Single replacements in a helical minibinder against a TonB C-terminal domain

The target was a TonB C-terminal domain-containing protein from Noviherbaspirillum autotrophicum: MPDYPAPSRRKGEQGATLLALLIDTDGQVASAIVLNSSGYAKLDNAAQAAMWSCKFHPASKDGSVVKAWVRVPVVWKLE
The binder was an 89-residue helical minibinder, and its starting sequence was: NNENKIEKSPEELLEMLKEIIKIGDTLEEVGSFMLKEIKKYKFKISKKDIKRILKELEKVLKKKFKKNPELAEDILELIEVYLEDLYEQ

Modelled complex:
């Protein structure tokens, strides 16, 4: 879960960032692209930055591990 | 909001994507330009339109990124993700 940016928390900024992640065959994030903005650049940048340290299950095609794009929503909600 | 956006044709979408490929040199640049330009409009596209657009863009990408065919393929697949998202709107 990405850390909520302090300026965004202070301003009450919320929304959902939709990311496209390119997941390499070893499960590492090779690229992280914003597909849909939350409406706030700070939230989108935080979502994007957090993905680089994540590990994902690699995709398979016909029994072989392949590099693939996946969609990942990051919901920014204040409690 | 989405209800007030100017509608563009599949041919206009193709030309916009060609321009984005012309100015974008990385996955991040292309993604950023698509986000900026595509969200301004709505598009009424079919699955046939998506196939035709991807075939045309494949030619453009292979020419521009002749020395880096893996990048060309990654960009093409990213654009496919965006087009599928537009279709599902």

TonB proteins help bacteria pass energy from the inner membrane to transporters in the outer membrane. Nothing here was measured in a laboratory: the structures and the outcomes alike are computed predictions.

The binding site lay mostly on the target's strands, which presented Leu18, Ala20, Leu22, Ser31, Ile33, Val34, Leu35, Asn36, Trp69 and Arg71, with Ser37 and Lys67 in nearby loops. It was therefore a largely greasy surface with polar and positively charged groups around it.

Two binder helices covered this surface in the starting model. From helix 2, Leu27 packed against target Trp69 and Leu35 against target Val34. Helix 4 did more. Its Glu70 and Asp74 formed salt bridges with target Lys67, and Asp74 also packed on Leu22 and made a backbone hydrogen bond to Trp69. Leu78 sat on Ile33 and Trp69, while Val81 covered Leu35, Trp69 and Arg71. Tyr82 rested on Leu35, Asp85 hydrogen-bonded to Asn36, and Glu88 paired with Arg71.

Each variant below carried one replacement and was compared with the reference, meaning the best design up to that point. A replacement was carried forward only when its variant became the new reference.

Variant 1: L78R. Position 78 lay in the middle of helix 4's contact face, where the binder's leucine packed against target Ile33 and Trp69. The replacement put a long, positively charged side chain there. Next to the reference, the L78R variant was predicted to bind the target far worse, so Leu78 was kept. The model gave no trustworthy placement for Arg78, so its contacts could not be read. A likely reason is that a charged group was poorly suited to a greasy patch.

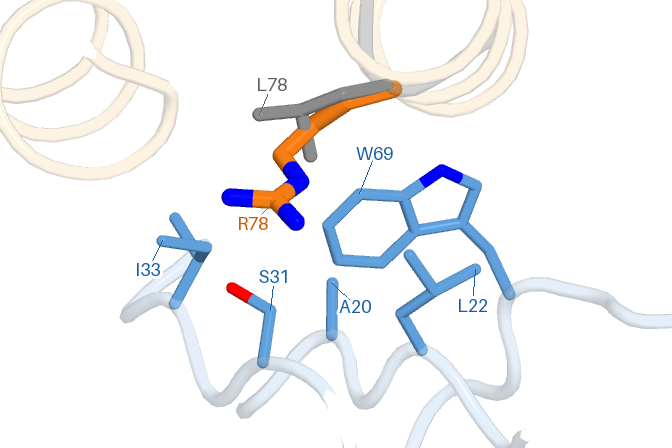
L78R laid onto the earlier design's pose, with the old side chain in gray, the new one in orange and target residues Ala20, Leu22, Ser31, Ile33 and Trp69 in blue. The close-ups each come from a single predicted structure, whose polar contacts are dashed; the description keeps to bonds found in a majority of the models.

Variant 2: G31A. Gly31 sat on helix 2 and made only slight contact with target Ile33. Alanine added a single methyl group. Taken alone, the G31A variant was predicted to bind the target less tightly than the reference, and the glycine stayed. The new side chain could not be placed with confidence, so the model did not show what had changed. The added bulk may have been unwelcome where the helix came near the target, but that is only an inference.

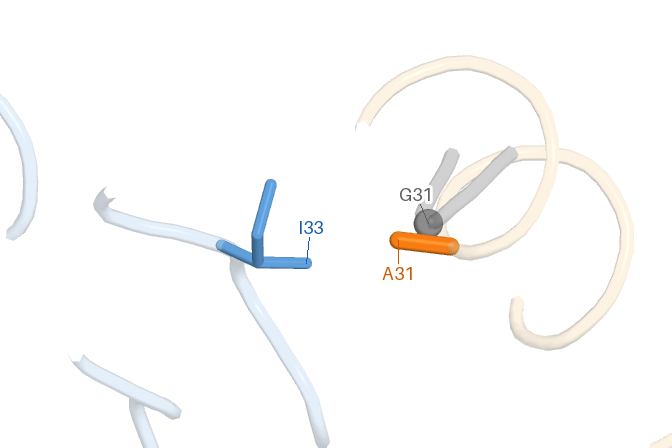
G31A, shown with target residue Ile33.

Variant 3: V81Q. Val81, on helix 4, packed against target Leu35, Trp69 and Arg71, and its backbone hydrogen-bonded to Arg71. Glutamine is longer and polar. If V81Q were engineered into this binder, the target was expected to find it a looser partner, so valine remained in the reference. Once again the model offered no reliable position for the new residue. The probable cost was the loss of a compact greasy side chain between Leu35 and Trp69.

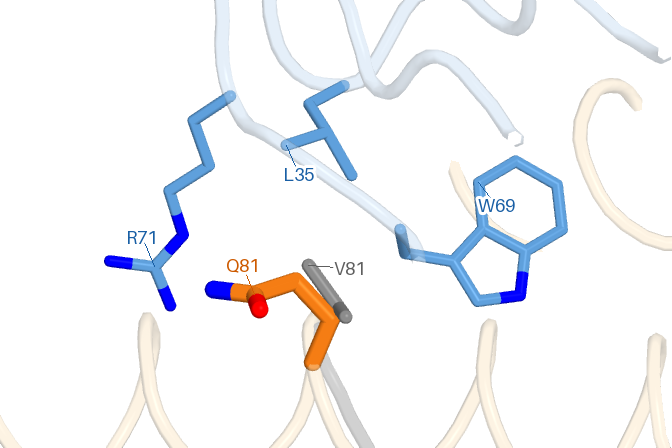
V81Q laid onto the earlier design's pose, with target residues Leu35, Trp69 and Arg71.

Variant 4: Y82R. Tyr82, also on helix 4, packed against target Leu35. The replacement exchanged its aromatic ring for a long, positively charged chain. Next to the reference, the Y82R variant was predicted to bind the target better, and it became the new reference. The side chain of Arg82 hydrogen-bonded to the backbone of target Leu35 and to Asn36. Elsewhere, binder Asp85 gained a salt bridge with target Arg71, while Val81 no longer packed on Leu35. The new hydrogen bonds probably helped, since arginine could satisfy polar groups that tyrosine had not engaged.

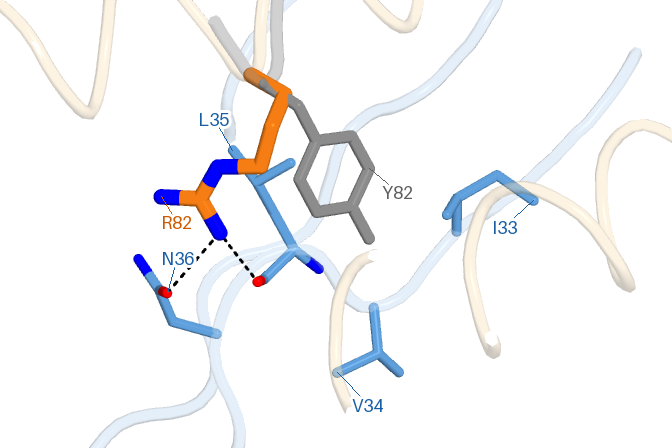
Y82R, with target residues Ile33, Val34, Leu35 and Asn36.

Variant 5: L27V. Leu27, on helix 2, packed against target Trp69. Valine kept the greasy character but was smaller. Taken alone, the L27V variant was predicted to bind the target less tightly than the reference, so Leu27 stayed. Val27 still touched Trp69, but binder Leu35, further along the same helix, lost its packing on target Asn36. The shorter side chain probably covered the tryptophan less fully.

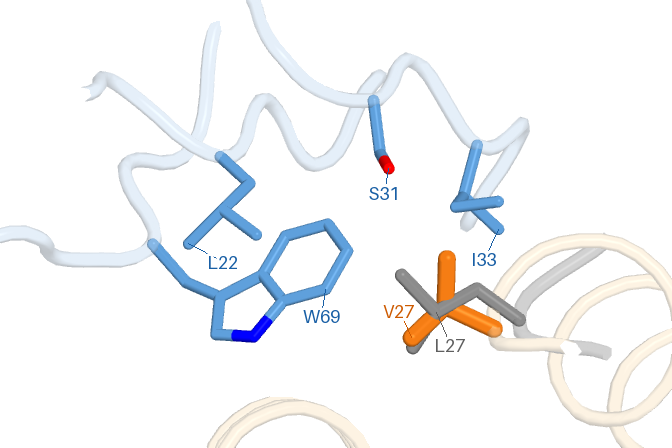
L27V, with target residues Leu22, Ser31, Ile33 and Trp69.

Variant 6: D85V. In the reference, Asp85 on helix 4 hydrogen-bonded to target Asn36 and formed a salt bridge with Arg71. Valine could do neither through its side chain. If D85V were engineered into this binder, the target was predicted to find it a far tighter partner, and the replacement was carried forward. Val85 packed against target Leu18 and Arg71. The likely gain came from greasy contact with Leu18, which apparently outweighed the lost polar contacts.

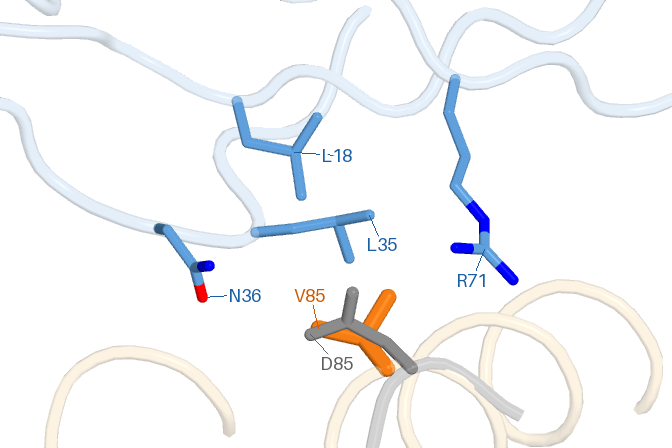
D85V, with target residues Leu18, Leu35, Asn36 and Arg71.

Variant 7: L35I. Binder Leu35, on helix 2, packed against target Val34. Isoleucine has the same number of atoms and is just as greasy, but it branches closer to the backbone. Next to the reference, the L35I variant was predicted to bind the target far worse, and leucine was retained. Ile35 packed on target Leu35 instead of Val34, and binder Arg82 lost its hydrogen bonds to the Leu35 backbone and to Asn36. Because greasiness barely changed, the difference in shape was the likelier cause.

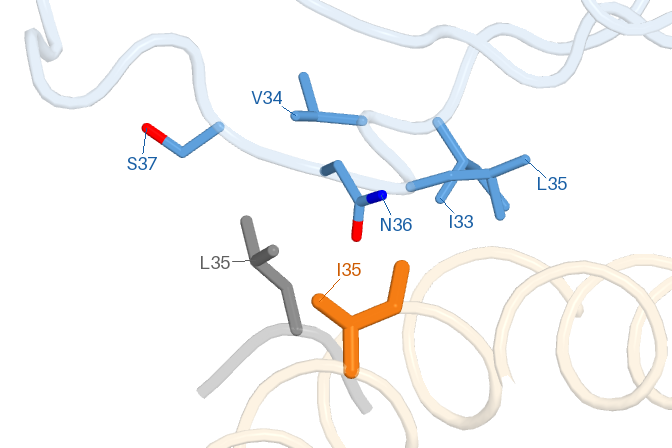
L35I, with target residues Ile33, Val34, Leu35, Asn36 and Ser37.

Variant 8: E28D. Glu28, on helix 2, made only light contact with target Ser31, Ala32, Ile33 and Gln48. Aspartate kept the negative charge on a shorter side chain. Taken alone, the E28D variant was predicted to bind the target about as tightly as the reference. With no gain, it was not carried forward. Asp28 still lightly touched Ser31 and Ile33. The shared charge and the slight contact at this position may explain why so little changed.

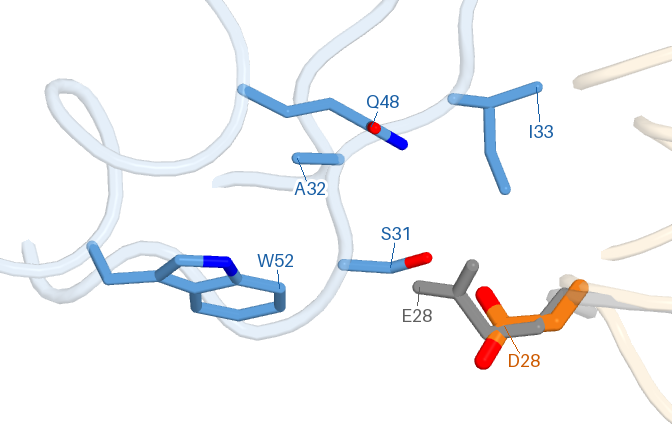
E28D, with target residues Ser31, Ala32, Ile33, Gln48 and Trp52.

Variant 9: R82M. The Arg82 introduced earlier hydrogen-bonded through its side chain to the backbone of target Leu35 and to Asn36. Methionine is flexible and greasy, with no charge. If R82M were engineered into this binder, the target was expected to find it a far looser partner, so arginine stayed in the reference. Met82 packed on Leu35 but made neither hydrogen bond, and a new one between binder Glu28 and target Ser31 did not make up for this. The polar contacts probably mattered more here than greasy packing.

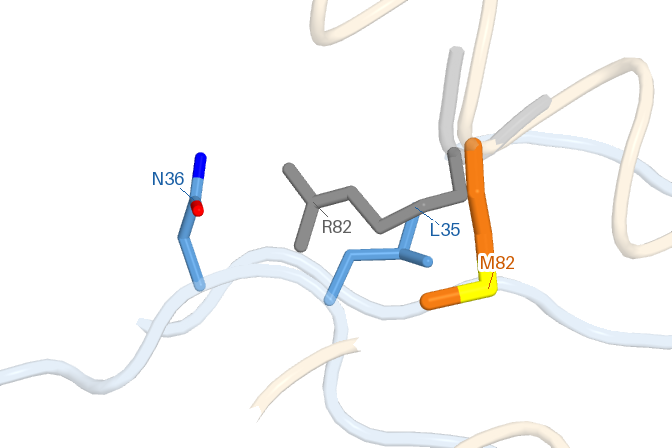
R82M, with target residues Leu35 and Asn36.

Variant 10: E19K. Glu19 sat on helix 1 and had no steady contact with the target. Lysine reversed its charge. Next to the reference, the E19K variant was predicted to bind the target better, and it became the new reference. Lys19 had no steady target contact either, so the modelled interface did not explain the gain.

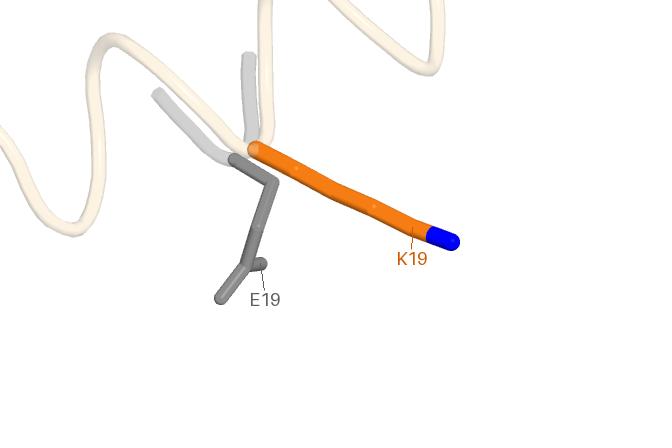
E19K, where no target residue is close enough to be drawn.

Variant 11: L27Y. The leucine at position 27 of helix 2 still packed against target Trp69. This time the replacement was larger and aromatic, with a hydroxyl group. Taken alone, the L27Y variant was predicted to bind the target less tightly than the reference, and Leu27 was kept. Tyr27 packed on Leu22, Ser31 and Trp69, and neighbouring Glu28 gained packing on Ile33, but Asp74 lost its packing on Leu22. The bulkier ring probably displaced a contact that leucine had left room for.

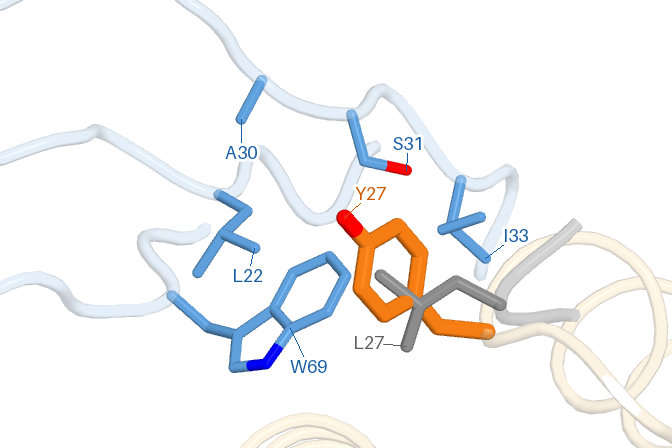
L27Y, with target residues Leu22, Ala30, Ser31, Ile33 and Trp69.

Variant 12: L78Q. Leu78 remained packed against target Ile33 and Trp69. Glutamine is of similar length, but it is polar and uncharged. If L78Q were engineered into this binder, the target was predicted to find it a far looser partner, so leucine stayed. Gln78 touched the same two residues, yet its surroundings shifted: binder Val81 moved from Arg71 to Leu35, and Arg82 exchanged its hydrogen bond to Asn36 for one to the Val34 backbone. A polar group was probably a poor match for this greasy patch, even with contact preserved.

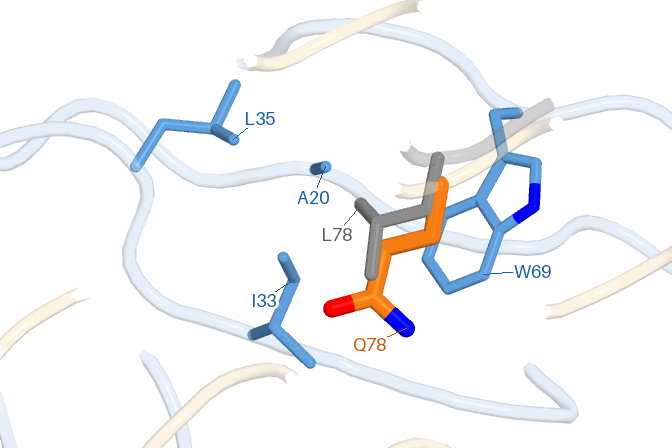
L78Q, with target residues Ala20, Ile33, Leu35 and Trp69.

Variant 13: E28D. The same replacement was tried again on helix 2, now in a reference that carried Lys19. Glu28 lightly touched target Ser31 and Ile33. Next to the reference, the E28D variant was predicted to bind the target equally well, and glutamate was retained. Asp28 made light contact with Ser31, Ala32 and Ile33. As before, keeping the negative charge may be why the swap was tolerated.

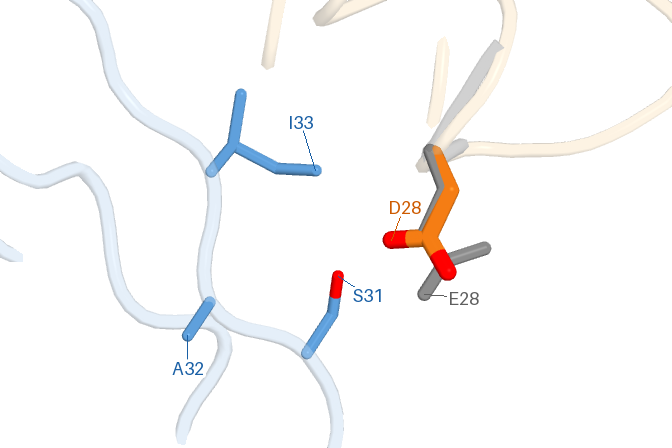
E28D in the later reference, with target residues Ser31, Ala32 and Ile33.

Variant 14: L78Y. Leu78 again gave way, this time to a large aromatic residue with a hydroxyl group, at the spot facing target Ile33 and Trp69. Taken alone, the L78Y variant was predicted to bind the target far less tightly than the reference, and it was not carried forward. Tyr78 touched more of the target, packing on Ala20, Ile33, Leu35 and Trp69. However, Val85 lost its packing on Leu18, and Arg82 lost its hydrogen bond to Asn36. The ring was probably too bulky for its neighbours to keep their places.

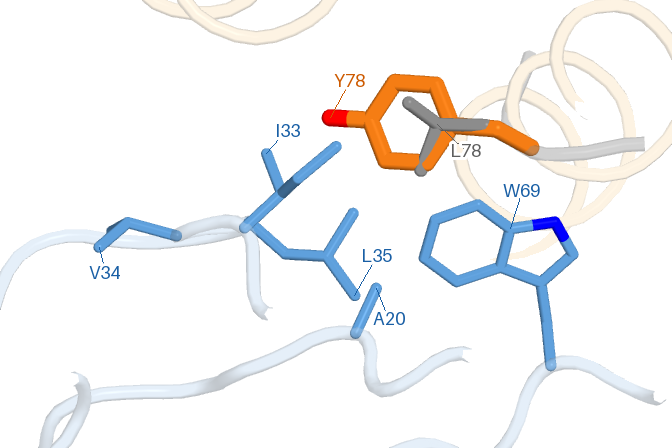
L78Y, with target residues Ala20, Ile33, Val34, Leu35 and Trp69.

Variant 15: E28M. Glu28 touched target Ser31 and Ile33 only lightly. Methionine is of similar length but carries no charge. If E28M were engineered into this binder, the target was expected to find it a far looser partner, so glutamate stayed. No dependable placement emerged for Met28, so its contacts could not be compared. Loss of the negative charge is a plausible cause, though the light contacts do not account for so large an effect.

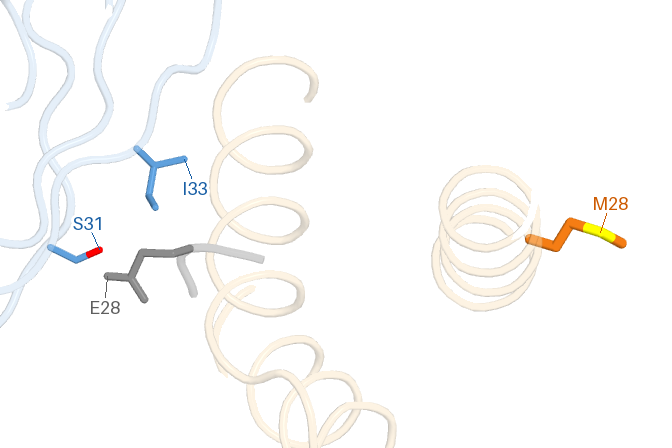
E28M laid onto the earlier design's pose, with target residues Ser31 and Ile33.

Variant 16: E88M. Glu88, near the end of helix 4, formed a salt bridge with target Arg71. Methionine removed the charge. Next to the reference, the E88M variant was predicted to bind the target worse, and Glu88 was kept. Met88 made only passing contact with Arg71, and Val85 lost its packing on the same residue. The missing salt bridge was the likeliest reason.

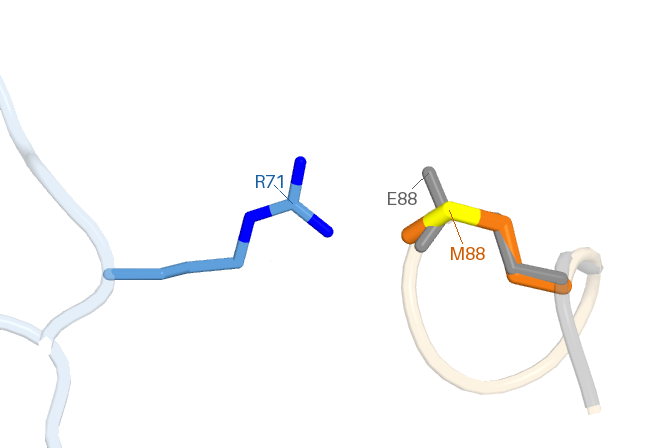
E88M, with target residue Arg71.

Variant 17: L78D. The last replacement put a short, negatively charged side chain where Leu78 packed on target Ile33 and Trp69. Taken alone, the L78D variant was predicted to bind the target far less tightly than the reference, which therefore stood. Asp78 had no position the model could support. A charge facing this greasy patch was again the probable problem.

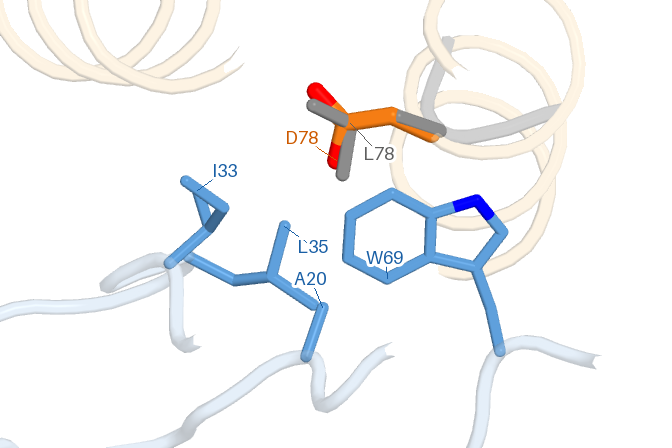
L78D laid onto the earlier design's pose, with target residues Ala20, Ile33, Leu35 and Trp69.

The best design overall was the starting binder with Y82R + D85V + E19K, and it was predicted to bind far better than the start: NNENKIEKSPEELLEMLKKIIKIGDTLEEVGSFMLKEIKKYKFKISKKDIKRILKELEKVLKKKFKKNPELAEDILELIEVRLEVLYEQ

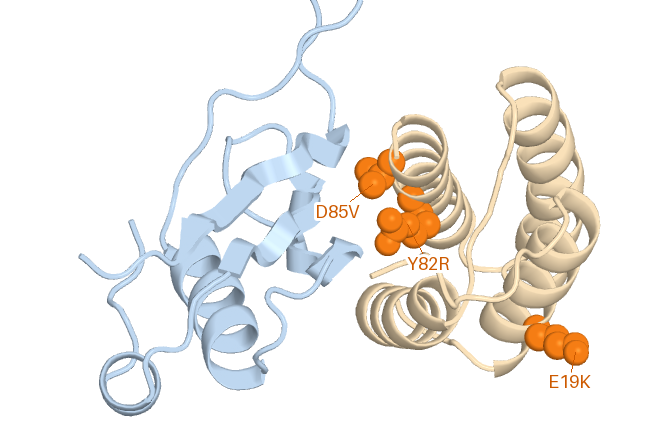
The whole final complex, with the target in pale blue, the binder in pale orange and the side chains that differ from the start as orange spheres.

What this target wants, as far as the predictions go, is a greasy core framed by well-placed polar contacts. At the centre, position 78 favored leucine against target Ile33 and Trp69. Arginine, aspartate, glutamine and tyrosine were all predicted to be far worse there, so both polar groups and large rings are best avoided. Position 27 also favored leucine against Trp69, with smaller valine and larger tyrosine both falling short. Position 35 favored leucine over isoleucine, which suggests that shape mattered as well as greasiness. Position 81 favored valine over glutamine.

Around that core, the preferred chemistry changed from one position to the next. Position 82 favored arginine, whose side chain could hydrogen-bond to the Leu35 backbone and Asn36; tyrosine and especially methionine were predicted to do less well. Position 85 favored a small greasy residue that reached Leu18, even at the cost of polar contacts. Position 88 favored glutamate, opposite Arg71. Glu70 and Asp74, which faced Lys67, were never varied, so their salt bridges are sensible to keep but untested.

Two lessons carry more doubt. Position 28 accepted either acidic residue but not methionine, which hints at a need for negative charge. Lysine at position 19 was predicted to help without touching the target, and nothing in the modelled contacts says why. Glycine at position 31 was favored over alanine, so adding bulk there also looks unwise.